# Binding an arginine-rich surface on a GNAT acetyltransferase

Arginine is a demanding partner for a binder: its charged tip is readily solvated by water, and its long side chain loses freedom when held in place. The site considered here, on a GNAT family acetyltransferase from the Terrabacteria group, presents several arginines on two helices and a glycine-rich loop. A 66-residue minibinder has to complement this polar, flexible surface. All structures and effects of edits described below are computed predictions, not measurements.

Target sequence: MSWSIEEVDWTHPAAEALRAAQRRELDERYGRDDHEPGAKPSAADVPVFLLALDEAGEAVACGGLRPLGEDVLGPGVIEVKRMFVAPHARGTGVARAVLRALEERARERGAVRLVLETGTLQPDAIRFYSREGYAPVPLFGAYAGSDISVCFGRDL

Starting binder: QSFEEFAAEQARRGDSEEMIEEFLRRYGDDPYLRDLGGDLLAERDEYSPEQIAEDLLEALEEARRR

Here is the predicted structure of the unmutated complex.
């Protein structure tokens, strides 16, 4: 099975739909709607957003890149944001396809390292990133001091 | 035979597909384990058999703690 990976604007309707689905799932998992530290990602700070489209052209997964200020983790470090796979597309390998595409886009933009945050209540995400070559790193940026966050990083 | 013993045997043989298919037969009623097994089956050639075994066993251990 293969997917078409497309870069879209943050405001693309399918991207908004997948991010809304992710928010609903995480809000239920954490029991509240304010579980993410810091400013929410936006079109202004997520210059790369990808969709994975199935053979019928339906968007089934997504993820984006948010540059970090150099004062956070130094030059060349970019954050992965909004990785999500629609429930019906899970177990198909599409999450890896999106992640590898994000890594390639980050390399094209001069990044030398990707970092990300996920939650302690997301063991599936923790295992996924570990399997994909990401290692635990100290909490960074707005995540410093969060007792529900786990951060990962990978040199590119 | 325990799944741990079976997985170790398949890892030594390099038979990732059989390892994952047996995992799914035993544990695929759990949606989390089913999704993991599906991901690994789809991408089995991207990982060593040993990495696949480790992931399956860690996920199984975690599921038992829930």
């Amino acid at each position: 099975m293969s997917w078409s990976i497309e870069e879209v604007d943050w405001t693309h309707p399918a991207a908004e739909a997948l991010r809304a689905a992710q928010r609903r799932e995480l809000d239920e998992r954490y029991g509240r709607d304010d579980h993410e530290p810091g400013a929410k990602p936006s079109a202004a700070d997520v210059p790369v957003f990808l969709l994975a489209l199935d053979e019928a052209g339906e968007a089934v997964a997504c993820g984006g890149l948010r540059p970090l200020g150099e004062d956070v983790l130094g030059p060349g470090v970019i954050e992965v944001k909004r990785m999500f796979v629609a429930p019906h597309a899970r177990g198909t390998g599409v999450a890896r396809a999106v992640l590898r595409a994000l890594e390639e886009r980050a390399r094209e933009r001069g990044a030398v390292r990707l970092v990300l945050e996920t939650g302690t209540l997301q063991p599936d995400a923790i295992r996924f990133y570990s399997r994909e070559g990401y290692a635990p790193v100290p909490l960074f940026g707005a995540y410093a001091g969060s007792d529900i966050s786990v951060c990962f990083g990978r040199d590119l | 035979q325990s799944f741990e013993e079976f997985a170790a045997e398949q890892a030594r043989r390099g038979d990732s597909e059989e390892m994952i298919e047996e995992f799914l037969r035993r544990y695929g009623d759990d949606p989390y384990l089913r999704d993991l097994g599906g991901d690994l089956l789809a991408e089995r050639d991207e990982y060593s058999p040993e990495q696949i075994a480790e992931d399956l066993l860690e996920a199984l251990e975690e599921a038992r703690r829930r």

Each design is made from the reference, the best design so far, and compared with it. Edited positions always belong to the binder.

## Helix 3 and the glycine-rich loop

The first edit, Y32→D, replaces a helix 3 tyrosine that rests against target D124 and hydrogen bonds to target R127. The modelled interaction gets stronger, and this design becomes the reference. D32 makes no persistent contact, so the tyrosine's interactions appear dispensable. Extra negative charge near the arginines may explain the gain.

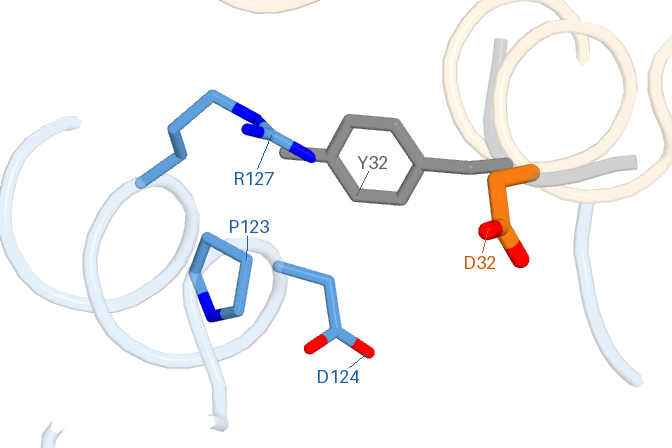
Y32→D beside target P123, D124 and R127, with the old side chain gray, the new one orange and target residues blue. The close-ups each come from a single predicted structure, whose polar contacts are dashed; the text follows the consensus of the predictions, so the two can differ.

L36→V, D39→M and E43→K also fall in helix 3. L36 grazes target R127 and R131, D39 hydrogen bonds to the backbone of target G91, T92 and G93, and E43 forms a salt bridge with target R96. The combination is predicted to be severely damaging and is dropped. No reliable binding pose emerges. Methionine cannot reproduce the aspartate's hydrogen bonds and lysine would face a like charge, but the individual effects cannot be separated.

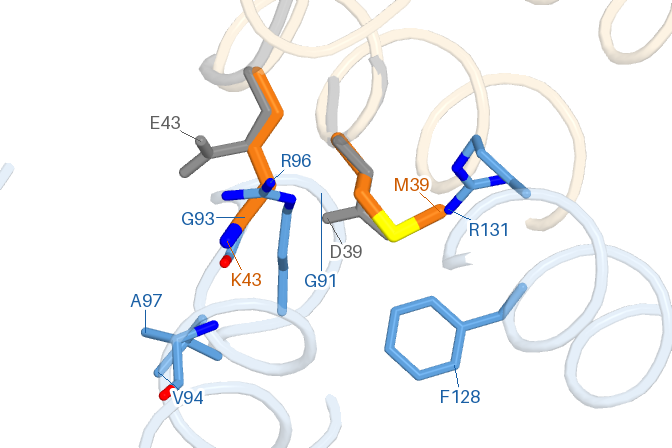
D39→M and E43→K overlaid on the reference pose, near target G91, G93, R96 and R131.

## The arginine face and the binder's periphery

E21→R in helix 2 and G37→A in helix 3 alter residues with no steady target contact, while D55→Q in helix 4 removes a salt bridge to target R131. The modelled interaction gets much stronger, and all three edits enter the reference. Q55 lies against target R127 and R131, hydrogen bonding to the backbone of the former and the side chain of the latter. Binder D39 now pairs with R131, although binder E62 loses its bridge to R127. Glutamine's ability to both donate and accept hydrogen bonds may matter, but alanine could also stabilize helix 3, and R21, still without contact, cannot be excluded.

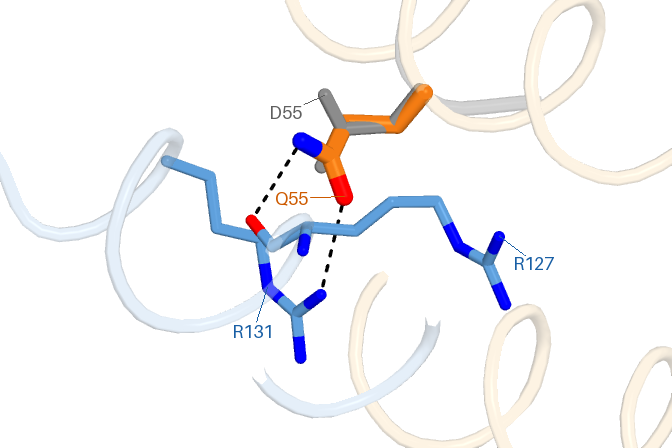
D55→Q with target R127 and R131.

The next design combines E46→K, at a helix 3 glutamate paired with target R96, and A59→G, at a helix 4 alanine resting on target R127. These edits are expected to hurt greatly and are not kept. The binder's placement becomes uncertain. Repulsion between lysine and R96 is a plausible cause, as is a helix loosened by glycine.

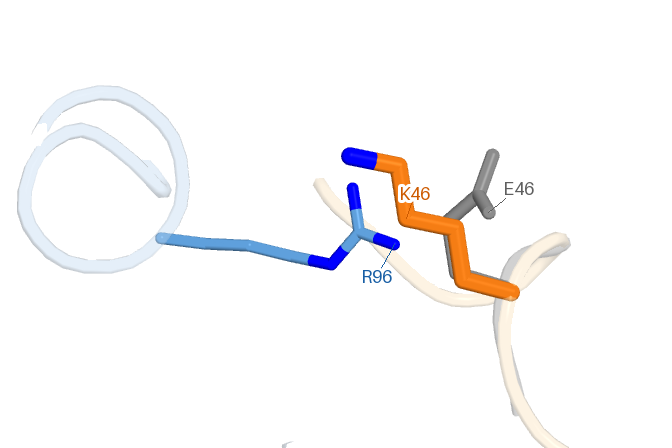
E46→K superimposed on the reference pose beside target R96.

Q10→M changes a helix 1 residue that does not engage the target. The edit is predicted to be tolerated, without benefit, and the reference stands. Methionine also stays clear of the target, and the reappearance of the bridge from binder E62 to target R127 makes no evident difference.

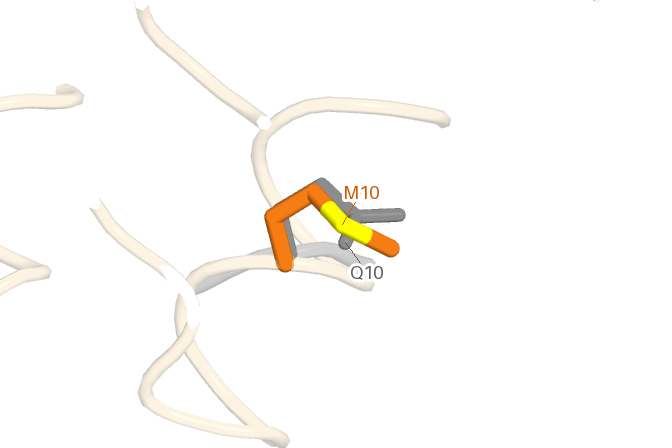
Q10→M, with no target residue close enough to be drawn.

In helix 4, Q51→K replaces a residue that brushes target R131, and E62→K one that lies against target P123. The modelled interaction gets far weaker, so both are discarded. K51 settles against R131, while K62 only skims P123 and R127. Each lysine brings positive charge toward an arginine, which probably outweighs any added packing.

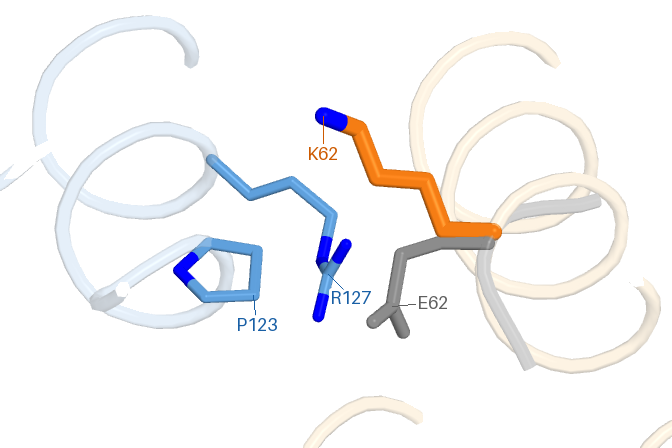
E62→K with target P123 and R127.

Q1→M alters the binder's N-terminal residue, which has no lasting target contact. The predicted interaction is essentially unchanged, and the edit is left behind. M1 likewise remains outside the interface, and the bridge from binder E62 to target R127 again forms to no apparent advantage.

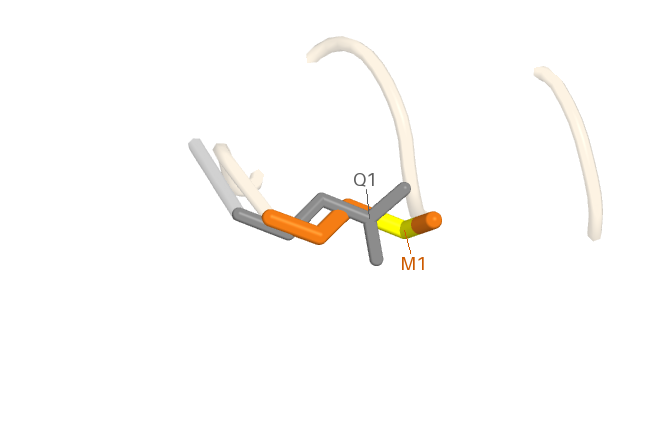
Q1→M, with no target residue within drawing range.

## Along helix 3 and its adjoining loop

E43→G removes a side chain that packs and pairs with target R96, and S48→P changes a non-contacting residue in the loop after helix 3. Together they are predicted to be advantageous, and both join the reference. Neither new residue holds a target contact. In binder helix 4, however, Q51 now rests on target R131, E58 and E62 form salt bridges with target R127, and A59 loses contact with it. Proline may stiffen the loop, or glycine may let the helices reseat, but neither edit is tested alone.

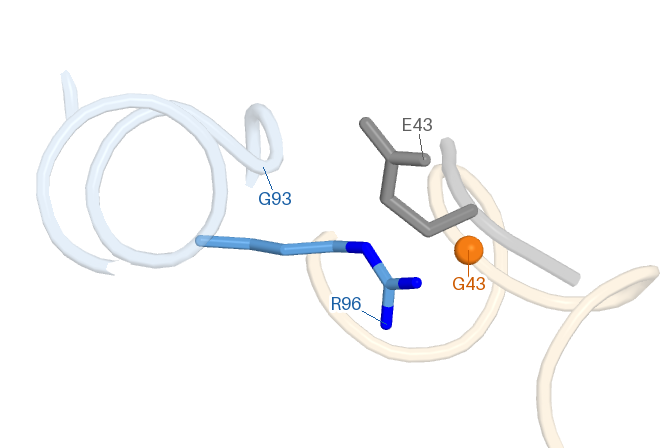
E43→G beside target G93 and R96.

D35→P replaces a helix 3 aspartate lying against target R90. The modelled interaction gets weaker, and D35 is retained. Proline still touches R90, but the bridge from binder E58 to target R127 disappears. Lost negative charge or a constrained backbone could be responsible.

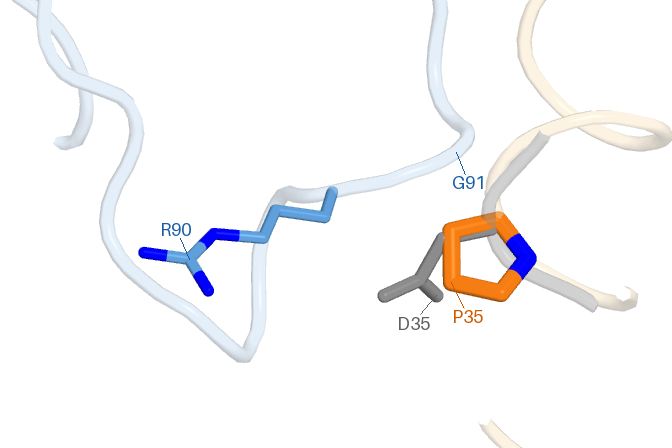
D35→P with target R90 and G91.

## Helix 4 opposite target R127 and R131

D35→E, G38→A and Q55→I are introduced together. D35 contacts target R90, G38 in helix 3 only just reaches target G91, and Q55 hydrogen bonds to target R127 and R131. The set is expected to hurt badly and is rejected. The prediction yields no dependable pose. Isoleucine lacks the amide's bonding groups, though added bulk at either helix 3 position may contribute.

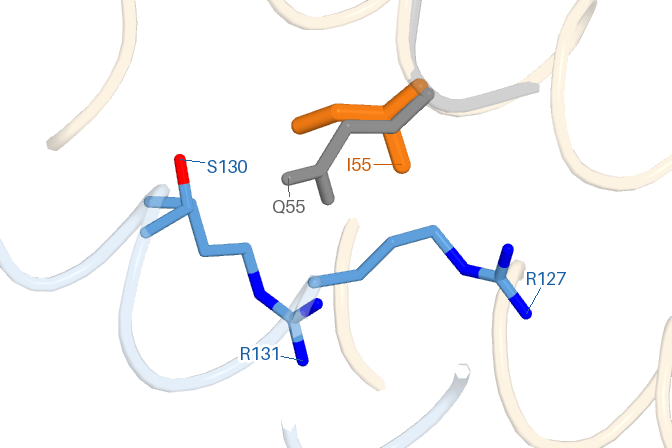
Q55→I laid onto the reference pose, near target R127, S130 and R131.

Q55→S alone puts a short hydroxyl side chain in place of the amide spanning target R127 and R131. The modelled interaction is much weaker, and glutamine stays. Serine scarcely reaches R131, and the salt bridges from binder D39 to R131 and binder E58 to R127 are lost. Binder L40 gains packing on R131 and binder Q51 trades its packing for a bond to that residue's backbone, without compensating. Q55 apparently helps position both arginines for their other partners.

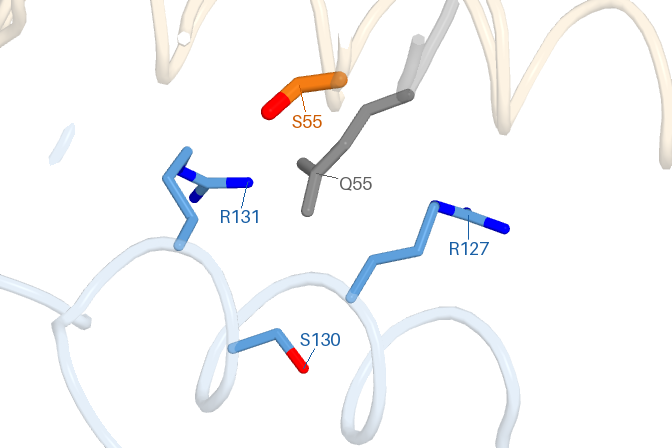
Q55→S with target R127, S130 and R131.

G38→N adds a side chain at the light contact with target G91, while Q55→N shortens the residue bonded to target R127 and R131 by one methylene. This pair is predicted to be strongly damaging and is set aside. N38 presses on G91. N55 still touches R127 and bonds to R131, but misses the R127 backbone. Binder D39 loses its bridge to R131, which binder L40 now contacts. Insufficient reach, crowding at the loop, or both may be at work.

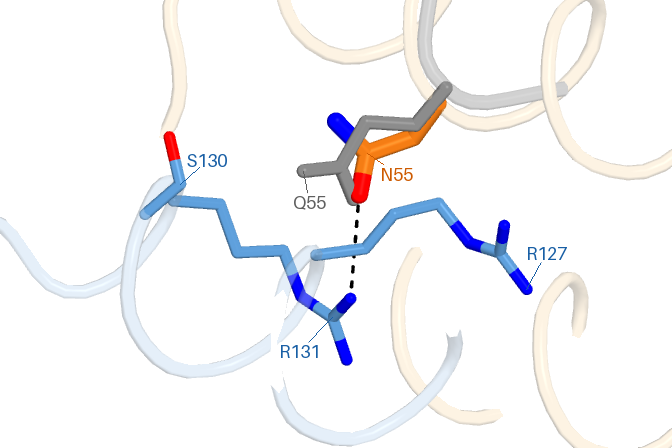
Q55→N with target R127, S130 and R131.

E58→I exchanges a helix 4 glutamate, paired with target R127, for a hydrophobic residue. It is predicted to be tolerated but no better, so the reference keeps E58. I58 and binder A59 lie against R127, and binder D32 takes up a salt bridge with it. This arginine seems able to change partners at little cost.

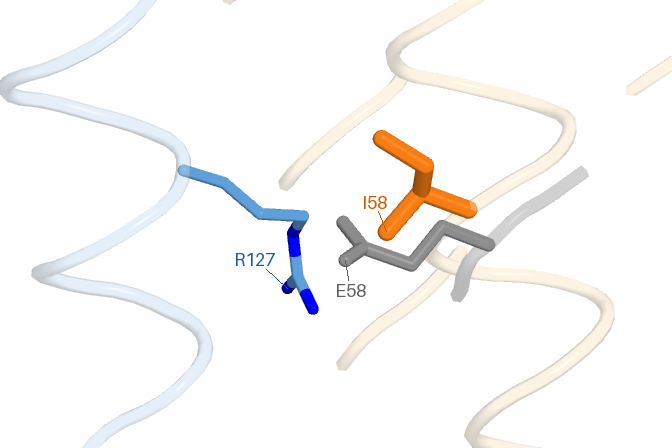
E58→I beside target R127.

Q55→M keeps a long side chain but removes the amide that bonds to target R127 and R131. The modelled interaction weakens sharply, and the edit is not adopted. Methionine only packs against R131, while binder Q51 loses its contact there and binder E58 its bridge to R127. Length without hydrogen bonding thus appears insufficient.

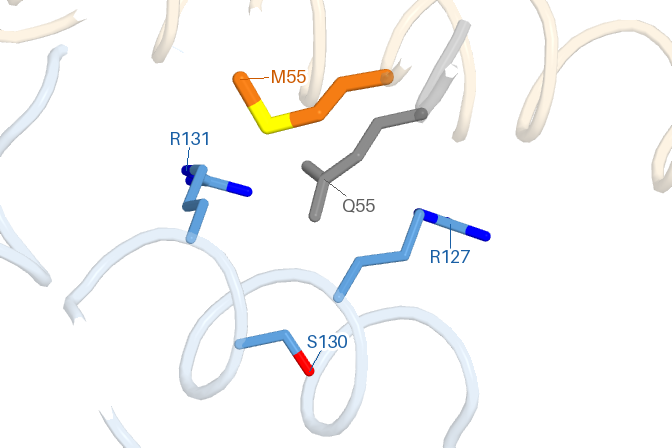
Q55→M with target R127, S130 and R131.

## Contacts around the loop and the flanking arginines

L36→P, E46→D and Q55→K alter, respectively, a leucine resting on target R127, the glutamate paired with target R96, and the glutamine bonded to target R127 and R131. They are expected to hurt severely, and none is carried forward. No well-defined complex is predicted. Proline could disrupt helix 3, aspartate may fall short of R96, and lysine would sit between positive charges.

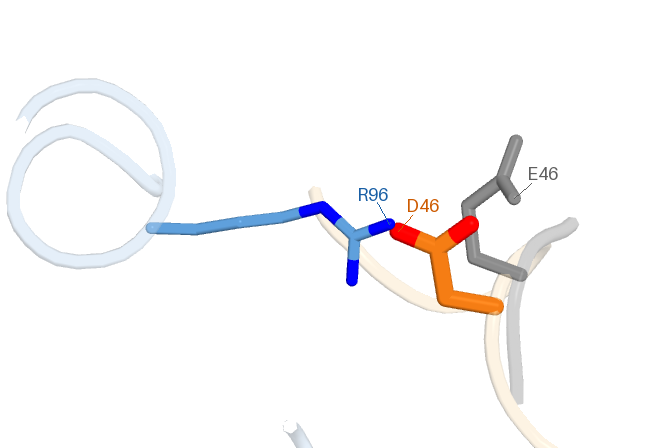
E46→D overlaid on the reference pose beside target R96.

Another design carries L40→F, E46→I and E62→R. L40 in helix 3 grazes target R131, E46 pairs with target R96, and E62 touches target P123 while pairing with target R127. The predicted damage is large, and the reference is unchanged. The binder has no convincing placement. Removing these acids and adding an arginine probably spoils charge complementarity, and phenylalanine may crowd R131.

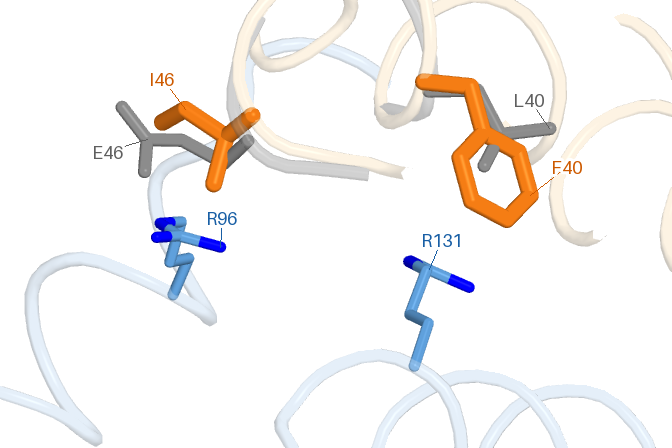
E46→I and L40→F superimposed on the reference pose, with target R96 and R131.

G38→H and D39→Q change neighbouring residues: the glycine skimming target G91, and the aspartate that holds the backbone of target G91 to G93 and pairs with target R131. The modelled interaction gets far weaker, and both edits are dropped. The pose is unresolved. Neutral glutamine cannot make the salt bridge, and histidine may obstruct the approach to the loop.

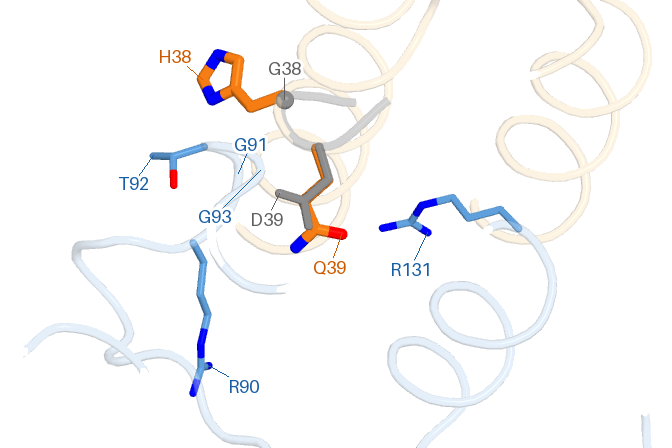
D39→Q and G38→H laid onto the reference pose, near target R90, G91, T92, G93 and R131.

Y47→D replaces a loop tyrosine that lies against target R131 and E132 and hydrogen bonds to E132. This single edit is predicted to be highly damaging, so Y47 remains. No trustworthy pose is found. Aspartate offers neither the ring nor the hydroxyl, and it would probably repel E132.

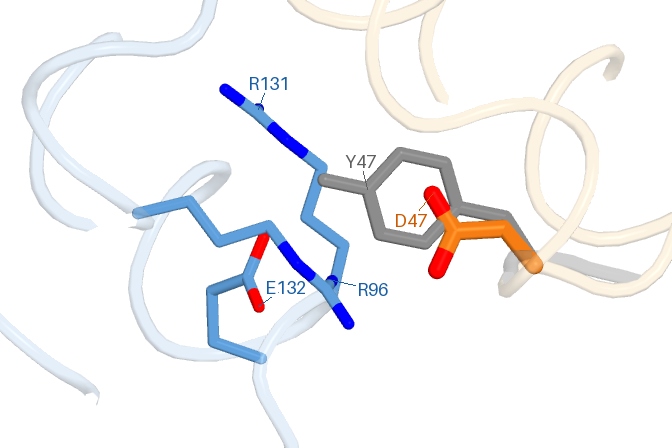
Y47→D overlaid on the reference pose, with target R96, R131 and E132.

G38→S places a small side chain where the binder just meets target G91. The edit is expected to hurt greatly and is not kept. S38 packs against G91, and the bridge from binder E58 to target R127 is lost. These contacts hardly explain so large an effect, but every design with a side chain here fares poorly, suggesting that helix 3 must approach the loop very closely.

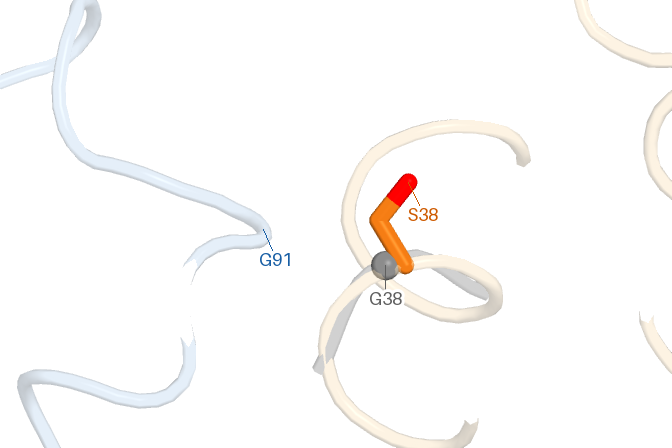
G38→S beside target G91.

## The interface as a whole

The best design overall is the reference established by E43→G and S48→P, which also carries E21→R, Y32→D, G37→A and D55→Q. Its modelled interaction is much stronger than that of the starting binder, and its interface is predicted with confidence.

Final binder: QSFEEFAAEQARRGDSEEMIREFLRRYGDDPDLRDLAGDLLAGRDEYPPEQIAEQLLEALEEARRR

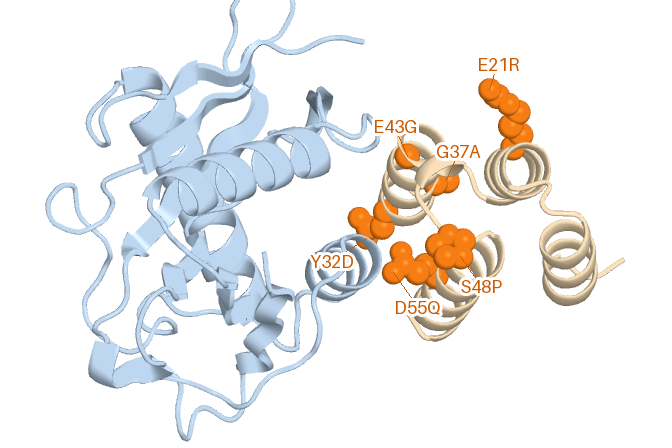
The final complex, with the target pale blue, the binder pale orange and side chains that differ from the start as orange spheres.

The predictions favor acidic partners for the target's arginines, arranged around a few precisely fitted neutral residues. Single edits give the clearest evidence: binder position 55 needs glutamine's reach and amide at target R127 and R131, position 47 favors tyrosine against target R131 and E132, and position 38 favors glycine beside target G91. At position 35, aspartate is preferred to proline next to target R90.

Combined edits suggest, less directly, keeping binder D39 on the target's loop backbone and R131, E46 opposite target R96, and E62 near target P123 and R127. Binder positions 1, 10 and 58 tolerate the hydrophobic replacements tried, and the original contacts at 32 and 43 are dispensable. The predictions argue against positive charge facing the arginines, an acid in place of Y47, any side chain at position 38, and shorter or nonpolar substitutes for Q55.